Client: The target is a DUF35 domain-containing protein from Nitrososphaeria: MILFDIIINYAEKGILLTTFCFSCKIHIWPPNRYCKFCFNKTGFRKINRKGILLEKSFSNLPDLVGYYGIGEFSGIRLIGSVDQSVLPYDRIRISQVGVKNNKLDLEFSKIEVKRLK

The starting design is a 74-residue minibinder: MRPIQVFIFIRQDGENYLPLEQFDDDPDSAKERYRVGATVTVEFMSRDRDFRVIGTRKKDYRGSPYLKVIIERA

Predicted structure:
């Protein structure tokens, strides 16, 4: 079974798996059967869905209108859609995990810090 | 030498860029592979399509660099 098919099958259920190197104790993305640093076999692991937005850009393609960005979560970087109000370096979470056109379809949402008055 | 993360951005119009793909590459090989004018084939709109590199930019976040590769239709 191809790694990508496993990831996609879980993403259809809303579960985001990454490959993980137990020797280096790091997540590996894009998914890889072998660690890019030590070359030991990887396993599968969930990540912390809380992270930070690194970049944001706008798309006006008819089927892809909206804002998209790169977020960093558990030391890996993922592409996903974002709301217009989220700025680079805002704290974010992965609020939706799914599949579109046989690819991961991730949504990022801003983590709001509740202010006390 | 550690691999570098590469992110492919498609230039749409003006300053609108869509991040499309990501992968790891060797830093020295990436310099050659993504020279301005080089051809890159990526899946776009459910088909593999050829694009031309129009620019690159190395970015760094907390000592972990990544390479932005800007492409447009060839």
């Amino acid at each position: 079974m191809i790694l990508f098919d496993i990831i996609i099958n879980y993403a259809e259920k809303g579960i985001l798996l990454t490959t993980f190197c137990f020797s280096c104790k790091i997540h590996i993305w894009p998914p890889n059967r072998y660690c890019k640093f030590c070359f030991n076999k990887t396993g599968f692991r969930k990540i912390n869905r809380k992270g930070i937005l690194l970049e944001k850009s706008f798309s006006n393609l008819p089927d892809l209108v909206g804002y998209y960005g790169i977020g960093e979560f558990s030391g890996i970087r993922l592409i996903g859609s974002v709301d217009q109000s989220v700025l680079p370096y805002d704290r974010i979470r992965i609020s939706q995990v799914g599949v579109k056109n046989n690819k991961l379809d991730l949504e990022f949402s801003k983590i709001e810090v509740k202010r006390l008055k | 030498m550690r691999p570098i993360q590469v992110f492919i951005f498609i230039r749409q119009d003006g300053e609108n860029y869509l991040p499309l793909e990501q992968f790891d590459d060797d830093p020295d090989s990436a310099k050659e592979r993504y020279r301005v004018g080089a051809t890159v084939t990526v899946e776009f709109m459910s088909r593999d399509r050829d694009f031309r590199v129009i620019g690159t930019r190395k970015k760094d976040y907390r000592g972990s660099p990544y390479l932005k590769v800007i492409i447009e239709r060839a």

How does it sit?

Consultant: All structures and binding effects here come from computation, not measurement. The binder's F7, F9, L18 and P19 cover a patch formed by the target's Y68, I70 and I79, while binder Y61 rests among target I52, L54, E72 and Y89. Binder Q5, Q22 and S64 hydrogen-bond to target R77. Salt bridges join binder D24, E43 and K68 to target K36, K103 and E55, respectively.

Client: What happens with D24G and K68Q together?

Consultant: Predicted binding is much weaker, and the mutant has no reliable placement on the target. Glycine cannot keep the salt bridge to target K36, and glutamine lacks the charge that pairs with target E55. Glycine may also loosen strand 2. The two effects cannot be separated here.

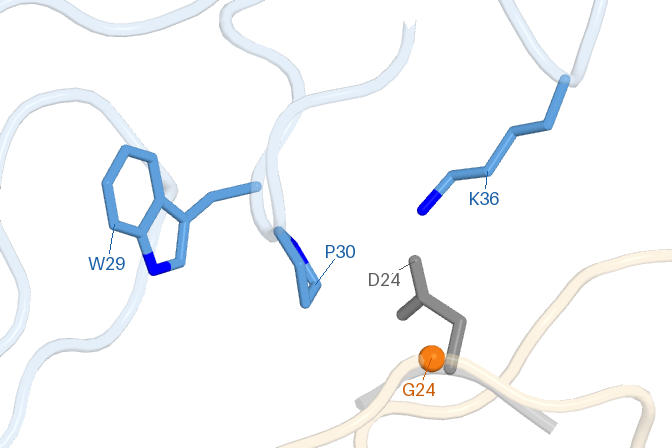
D24G near target W29, P30 and K36, with the old side chain gray, the new one orange and target residues blue. Only one of the repeated predictions is pictured each time, with dashes for its possible hydrogen bonds; the text goes by what most predictions agree on, which may be fewer bonds.

Client: And S46N, in a binder loop?

Consultant: It is predicted to be neutral. Serine and asparagine both only graze target N101, so this polar swap probably has little to alter.

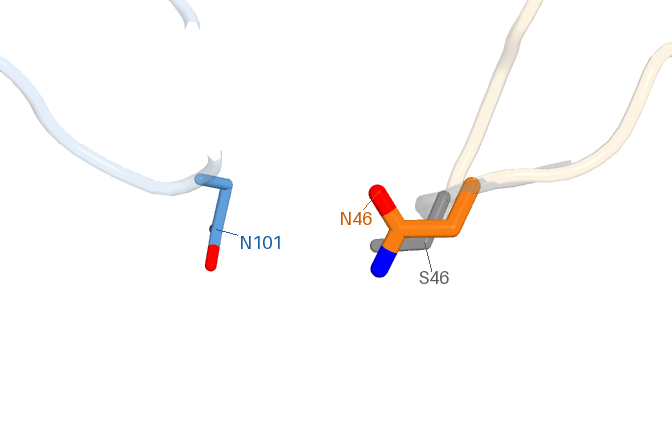
S46N beside target N101.

Client: What about Q22V, on strand 2?

Consultant: The modelled interaction gets weaker. Glutamine hydrogen-bonds to the backbone of target R77, which valine's side chain cannot do. Valine leans against target I79 instead, while binder F7 loses touch with that residue. Binder S64 gains a hydrogen bond to target R77, apparently without making up the loss.

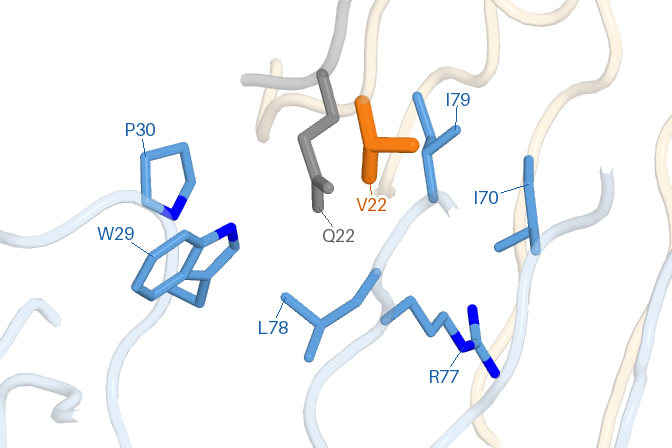
Q22V with target W29, P30, I70, R77, L78 and I79.

Client: How does D24S with E43V fare?

Consultant: The predicted effect is negative. The salt bridges to target K36 and K103 both disappear, and the uncharged replacements merely brush the surface. Acids plausibly suit these lysines better, though neither mutation can be blamed individually.

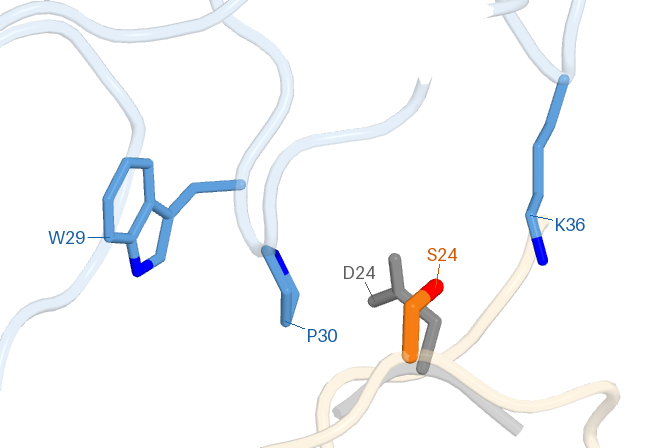
D24S near target W29, P30 and K36.

Client: What does Q5W do on strand 1?

Consultant: It is computed to be strongly unfavorable. Tryptophan trades a hydrogen bond to target R77 for contact with target W29, I76 and R77. Farther along the strand, binder Q12 loses its hydrogen bonds to target S59 and N60. The bulky ring may be shifting the whole strand.

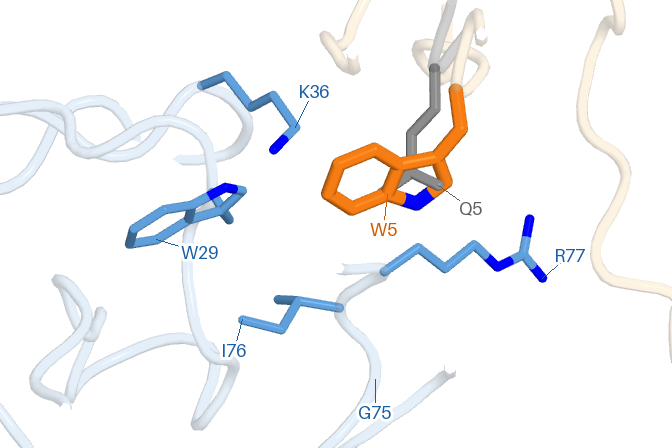
Q5W with target W29, K36, G75, I76 and R77.

Client: And F7Q combined with P19Q?

Consultant: Predicted binding is far weaker, with no dependable binding arrangement. Binder F7 normally lies against target I70, R77 and I79, and binder P19 against target Y68 and I79. Polar amides seem poorly suited to this largely hydrophobic patch, although the pair does not reveal each one's share.

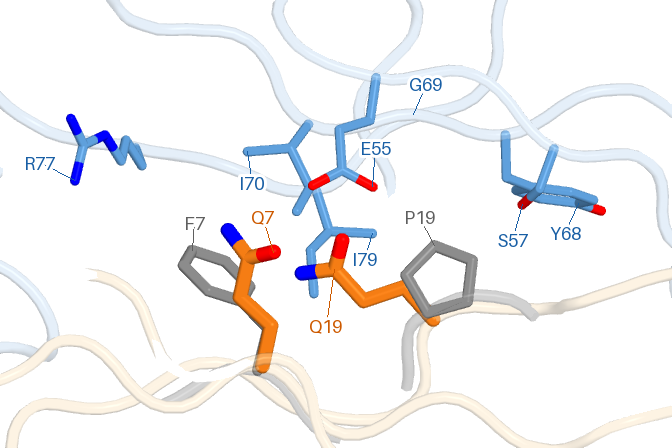
F7Q and P19Q, overlaid on the earlier design's pose, with target E55, S57, Y68, G69, I70, R77 and I79.

Client: What about Y17N, on strand 2?

Consultant: The predicted effect is neutral. This position hydrogen-bonds to target S57 through its backbone, and asparagine preserves that bond. The tyrosine ring appears dispensable.

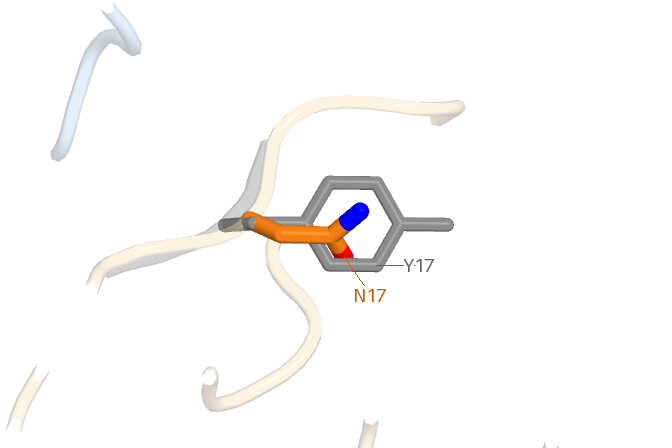
Y17N, with no target residue close enough to draw.

Client: And F7A alone?

Consultant: It is predicted to be severely deleterious, leaving the binder's position uncertain. Alanine's methyl group cannot span target I70, R77 and I79 as the ring does. This isolates binder F7 and suggests that it anchors the interface.

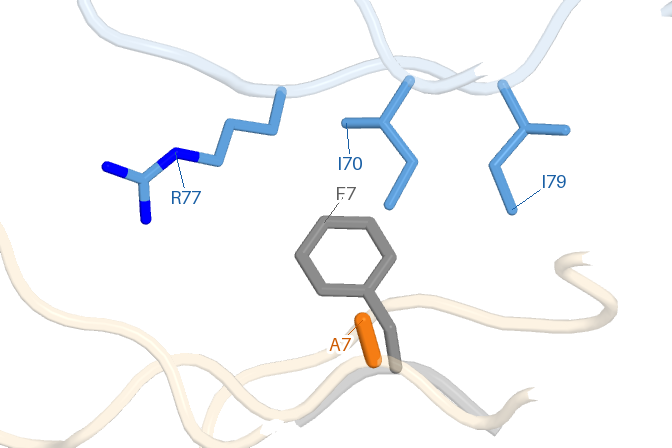
F7A with target I70, R77 and I79.

Client: How does Y17L do?

Consultant: Predicted binding is stronger, and this mutant becomes the running best. Leucine keeps the backbone hydrogen bond to target S57 and adds one between its backbone and that of target F58. Since asparagine gives no such gain, simply removing the ring is not enough; leucine may help the two strands align. The improvement comes despite the loss of binder E43's salt bridge to target K103.

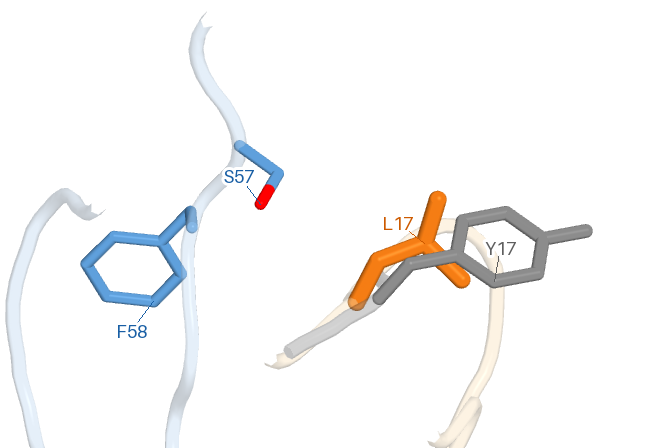
Y17L beside target S57 and F58.

Client: With L17 carried forward, what do Q12W and Q22V do?

Consultant: The modelled interaction gets much weaker. Tryptophan touches target L61, as Q12 does in the running best. Valine contacts target I70, R77 and I79 but gives up the hydrogen bond to the R77 backbone. Binder F7 also loses target I79, and binder N16 loses target F58, suggesting that the interface has shifted.

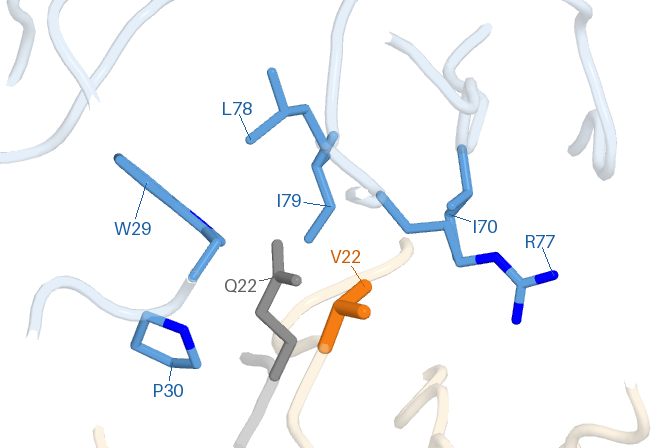
Q22V with target W29, P30, I70, R77, L78 and I79.

Client: And Q22V alone on the running best?

Consultant: It is computed to be unfavorable, though less so than with Q12W. Valine now rests against target P30, and binder E21 gains a salt bridge to target K103. Valine's partners vary between mutants, but the bond to the target's R77 backbone is always missing, making that the likely cost.

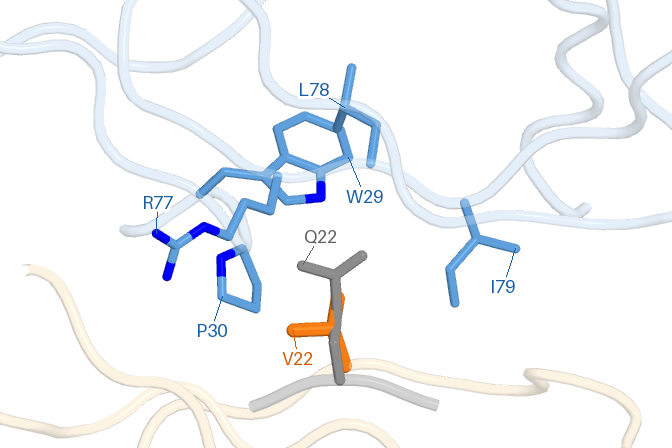
Q22V with target W29, P30, R77, L78 and I79.

Client: What about Q22R?

Consultant: The predicted effect is strongly negative. Arginine can donate hydrogen bonds, yet it loses the one to target R77 and finds no lasting partner. Binder Q5 also loses the bond it makes in the running best to the backbone of target W29. Arginine may be too long, and its charge may be unwelcome near target R77.

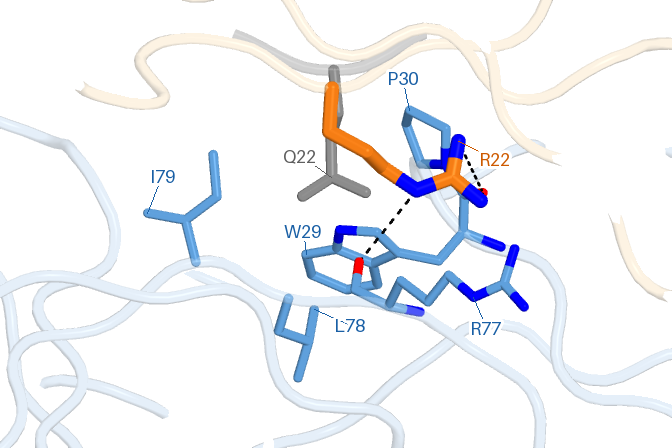
Q22R with target W29, P30, R77, L78 and I79.

Client: What does K58E do on strand 4?

Consultant: Predicted binding is essentially unchanged. Neither side chain keeps up any contact with the target, which probably explains why reversing the charge is tolerated.

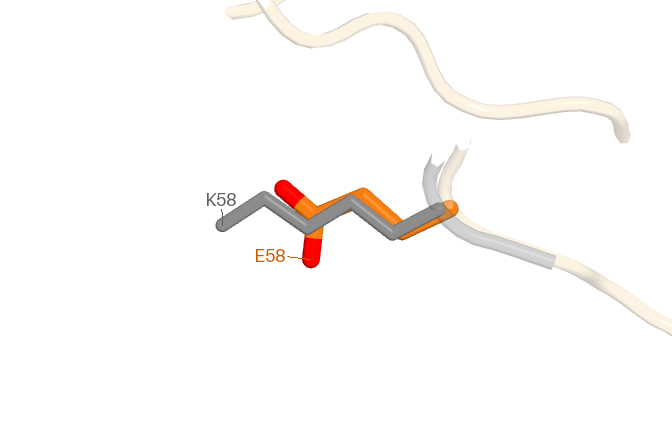
K58E, with no target residue near enough to show.

Client: And P3L, in the opening loop?

Consultant: It is computed to be neutral. Leucine lies against target K36 just as proline does, so either nonpolar side chain seems adequate. A new hydrogen bond from binder D13 to target N60 brings no evident benefit.

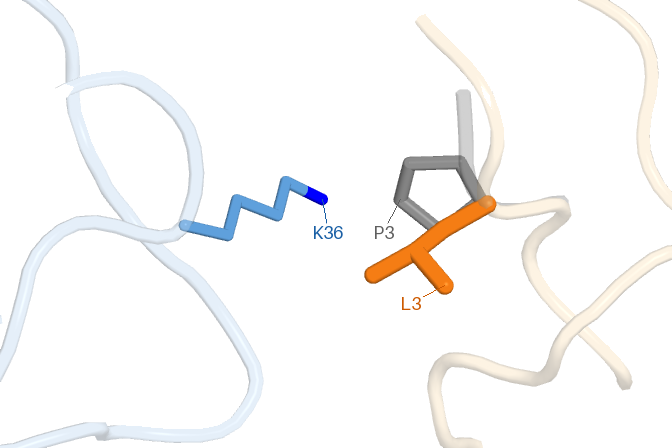
P3L beside target K36.

Client: How about Q12W with P65N?

Consultant: The pair is predicted to be deleterious. Tryptophan again just maintains contact with target L61. On strand 5, proline only skims target R77, whereas asparagine makes a backbone hydrogen bond to it. However, binder S64 loses its own backbone bond to that arginine, so one bond replaces another, and binder N16 leaves target F58. The contacts do not settle which mutation is responsible.

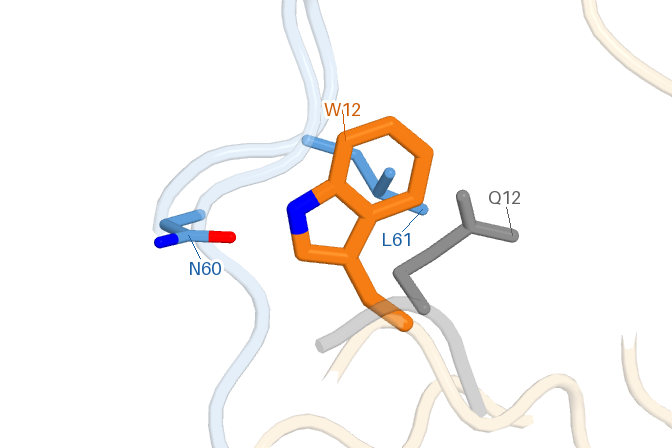
Q12W with target N60 and L61.

Client: And Q12W with N16G?

Consultant: This pair is predicted to be beneficial and becomes the running best. Tryptophan now lies against target N60 as well as L61. Glycine gives up asparagine's contact with target F58, and both new residues hydrogen-bond to target N60 through their backbones. Binder L17 also gains contact with target S57. Glycine may provide the room or flexibility for tryptophan to settle against this target loop, which would fit Q12W faring poorly whenever N16 remains. Neither mutation appears alone, so the credit belongs to the pair.

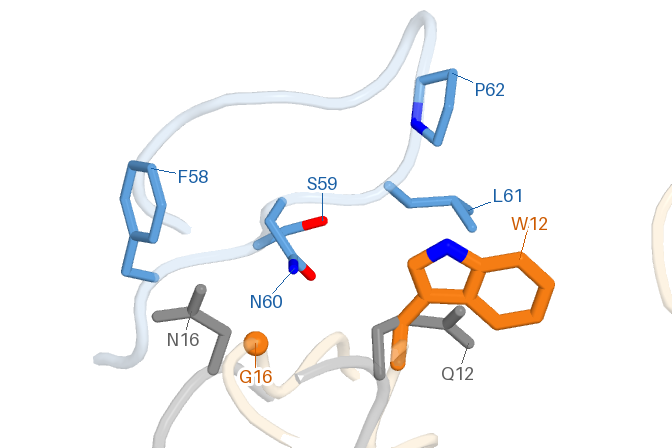
Q12W and N16G with target F58, S59, N60, L61 and P62.

Client: Keeping W12, G16 and L17, what do Y61L and K68R do?

Consultant: Predicted binding is weaker. Tyrosine reaches target I52, L54, E72 and Y89, but the smaller leucine reaches only L54. Arginine keeps the salt bridge to target E55 without lysine's close packing. Binder K59 loses its own bridge to E55, and binder G16 its bond to target N60. Reduced coverage is a plausible cause, but either mutation could contribute.

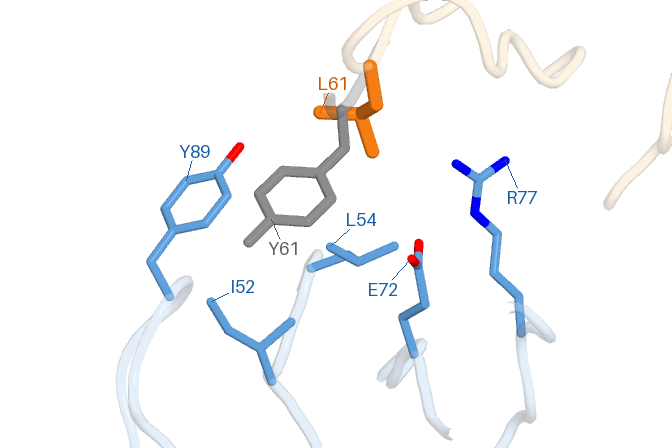
Y61L with target I52, L54, E72, R77 and Y89.

Client: What about Q5G?

Consultant: The predicted effect is neutral. Glycine loses the hydrogen bond to the backbone of target W29 and makes no lasting contact of its own. That bond seems expendable, so the earlier trouble with tryptophan here more likely reflects added bulk than the loss of glutamine.

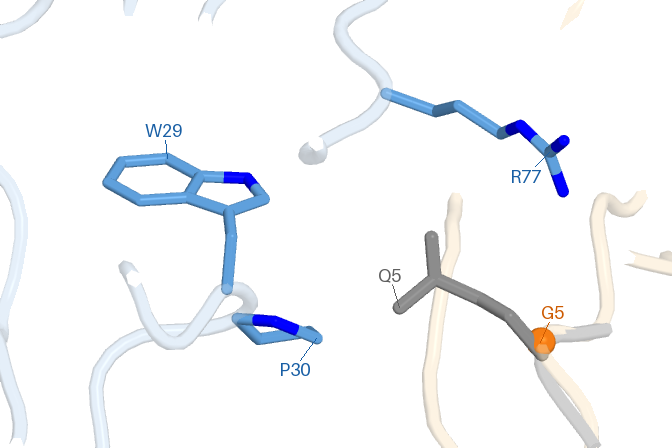
Q5G with target W29, P30 and R77.

Client: Which design is best overall?

Consultant: The one carrying Q12W, N16G and Y17L. Its modelled interface is confident, and its predicted binding is much stronger than the starting design's.

Its sequence is: MRPIQVFIFIRWDGEGLLPLEQFDDDPDSAKERYRVGATVTVEFMSRDRDFRVIGTRKKDYRGSPYLKVIIERA

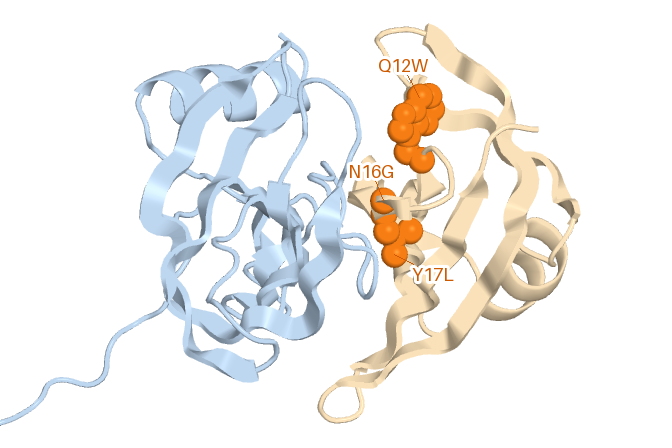
The final complex, with the target pale blue, the binder pale orange and side chains that differ from the start as orange spheres.

Client: So what does this target want from a binder?

Consultant: The predictions favor a large hydrophobic ring at binder position 7, over target I70, R77 and I79, with nonpolar F9, L18 and P19 covering the surrounding patch. They favor glutamine at binder position 22, bonding to the backbone of target R77. Along the target's stretch from S57 to L61, they favor binder L17 and the W12–G16 pair, which together supply backbone hydrogen bonds and close packing.

On evidence from paired mutations only, they also favor keeping binder Y61 across its broad patch, an acid at binder position 24 facing target K36, and lysine at binder position 68 facing target E55. Binder positions 3, 46 and 58 tolerate the swaps tried, and position 5 tolerates glycine. The changes to avoid are shrinking F7, putting valine or arginine at 22, crowding position 5 with tryptophan, and introducing W12 without G16.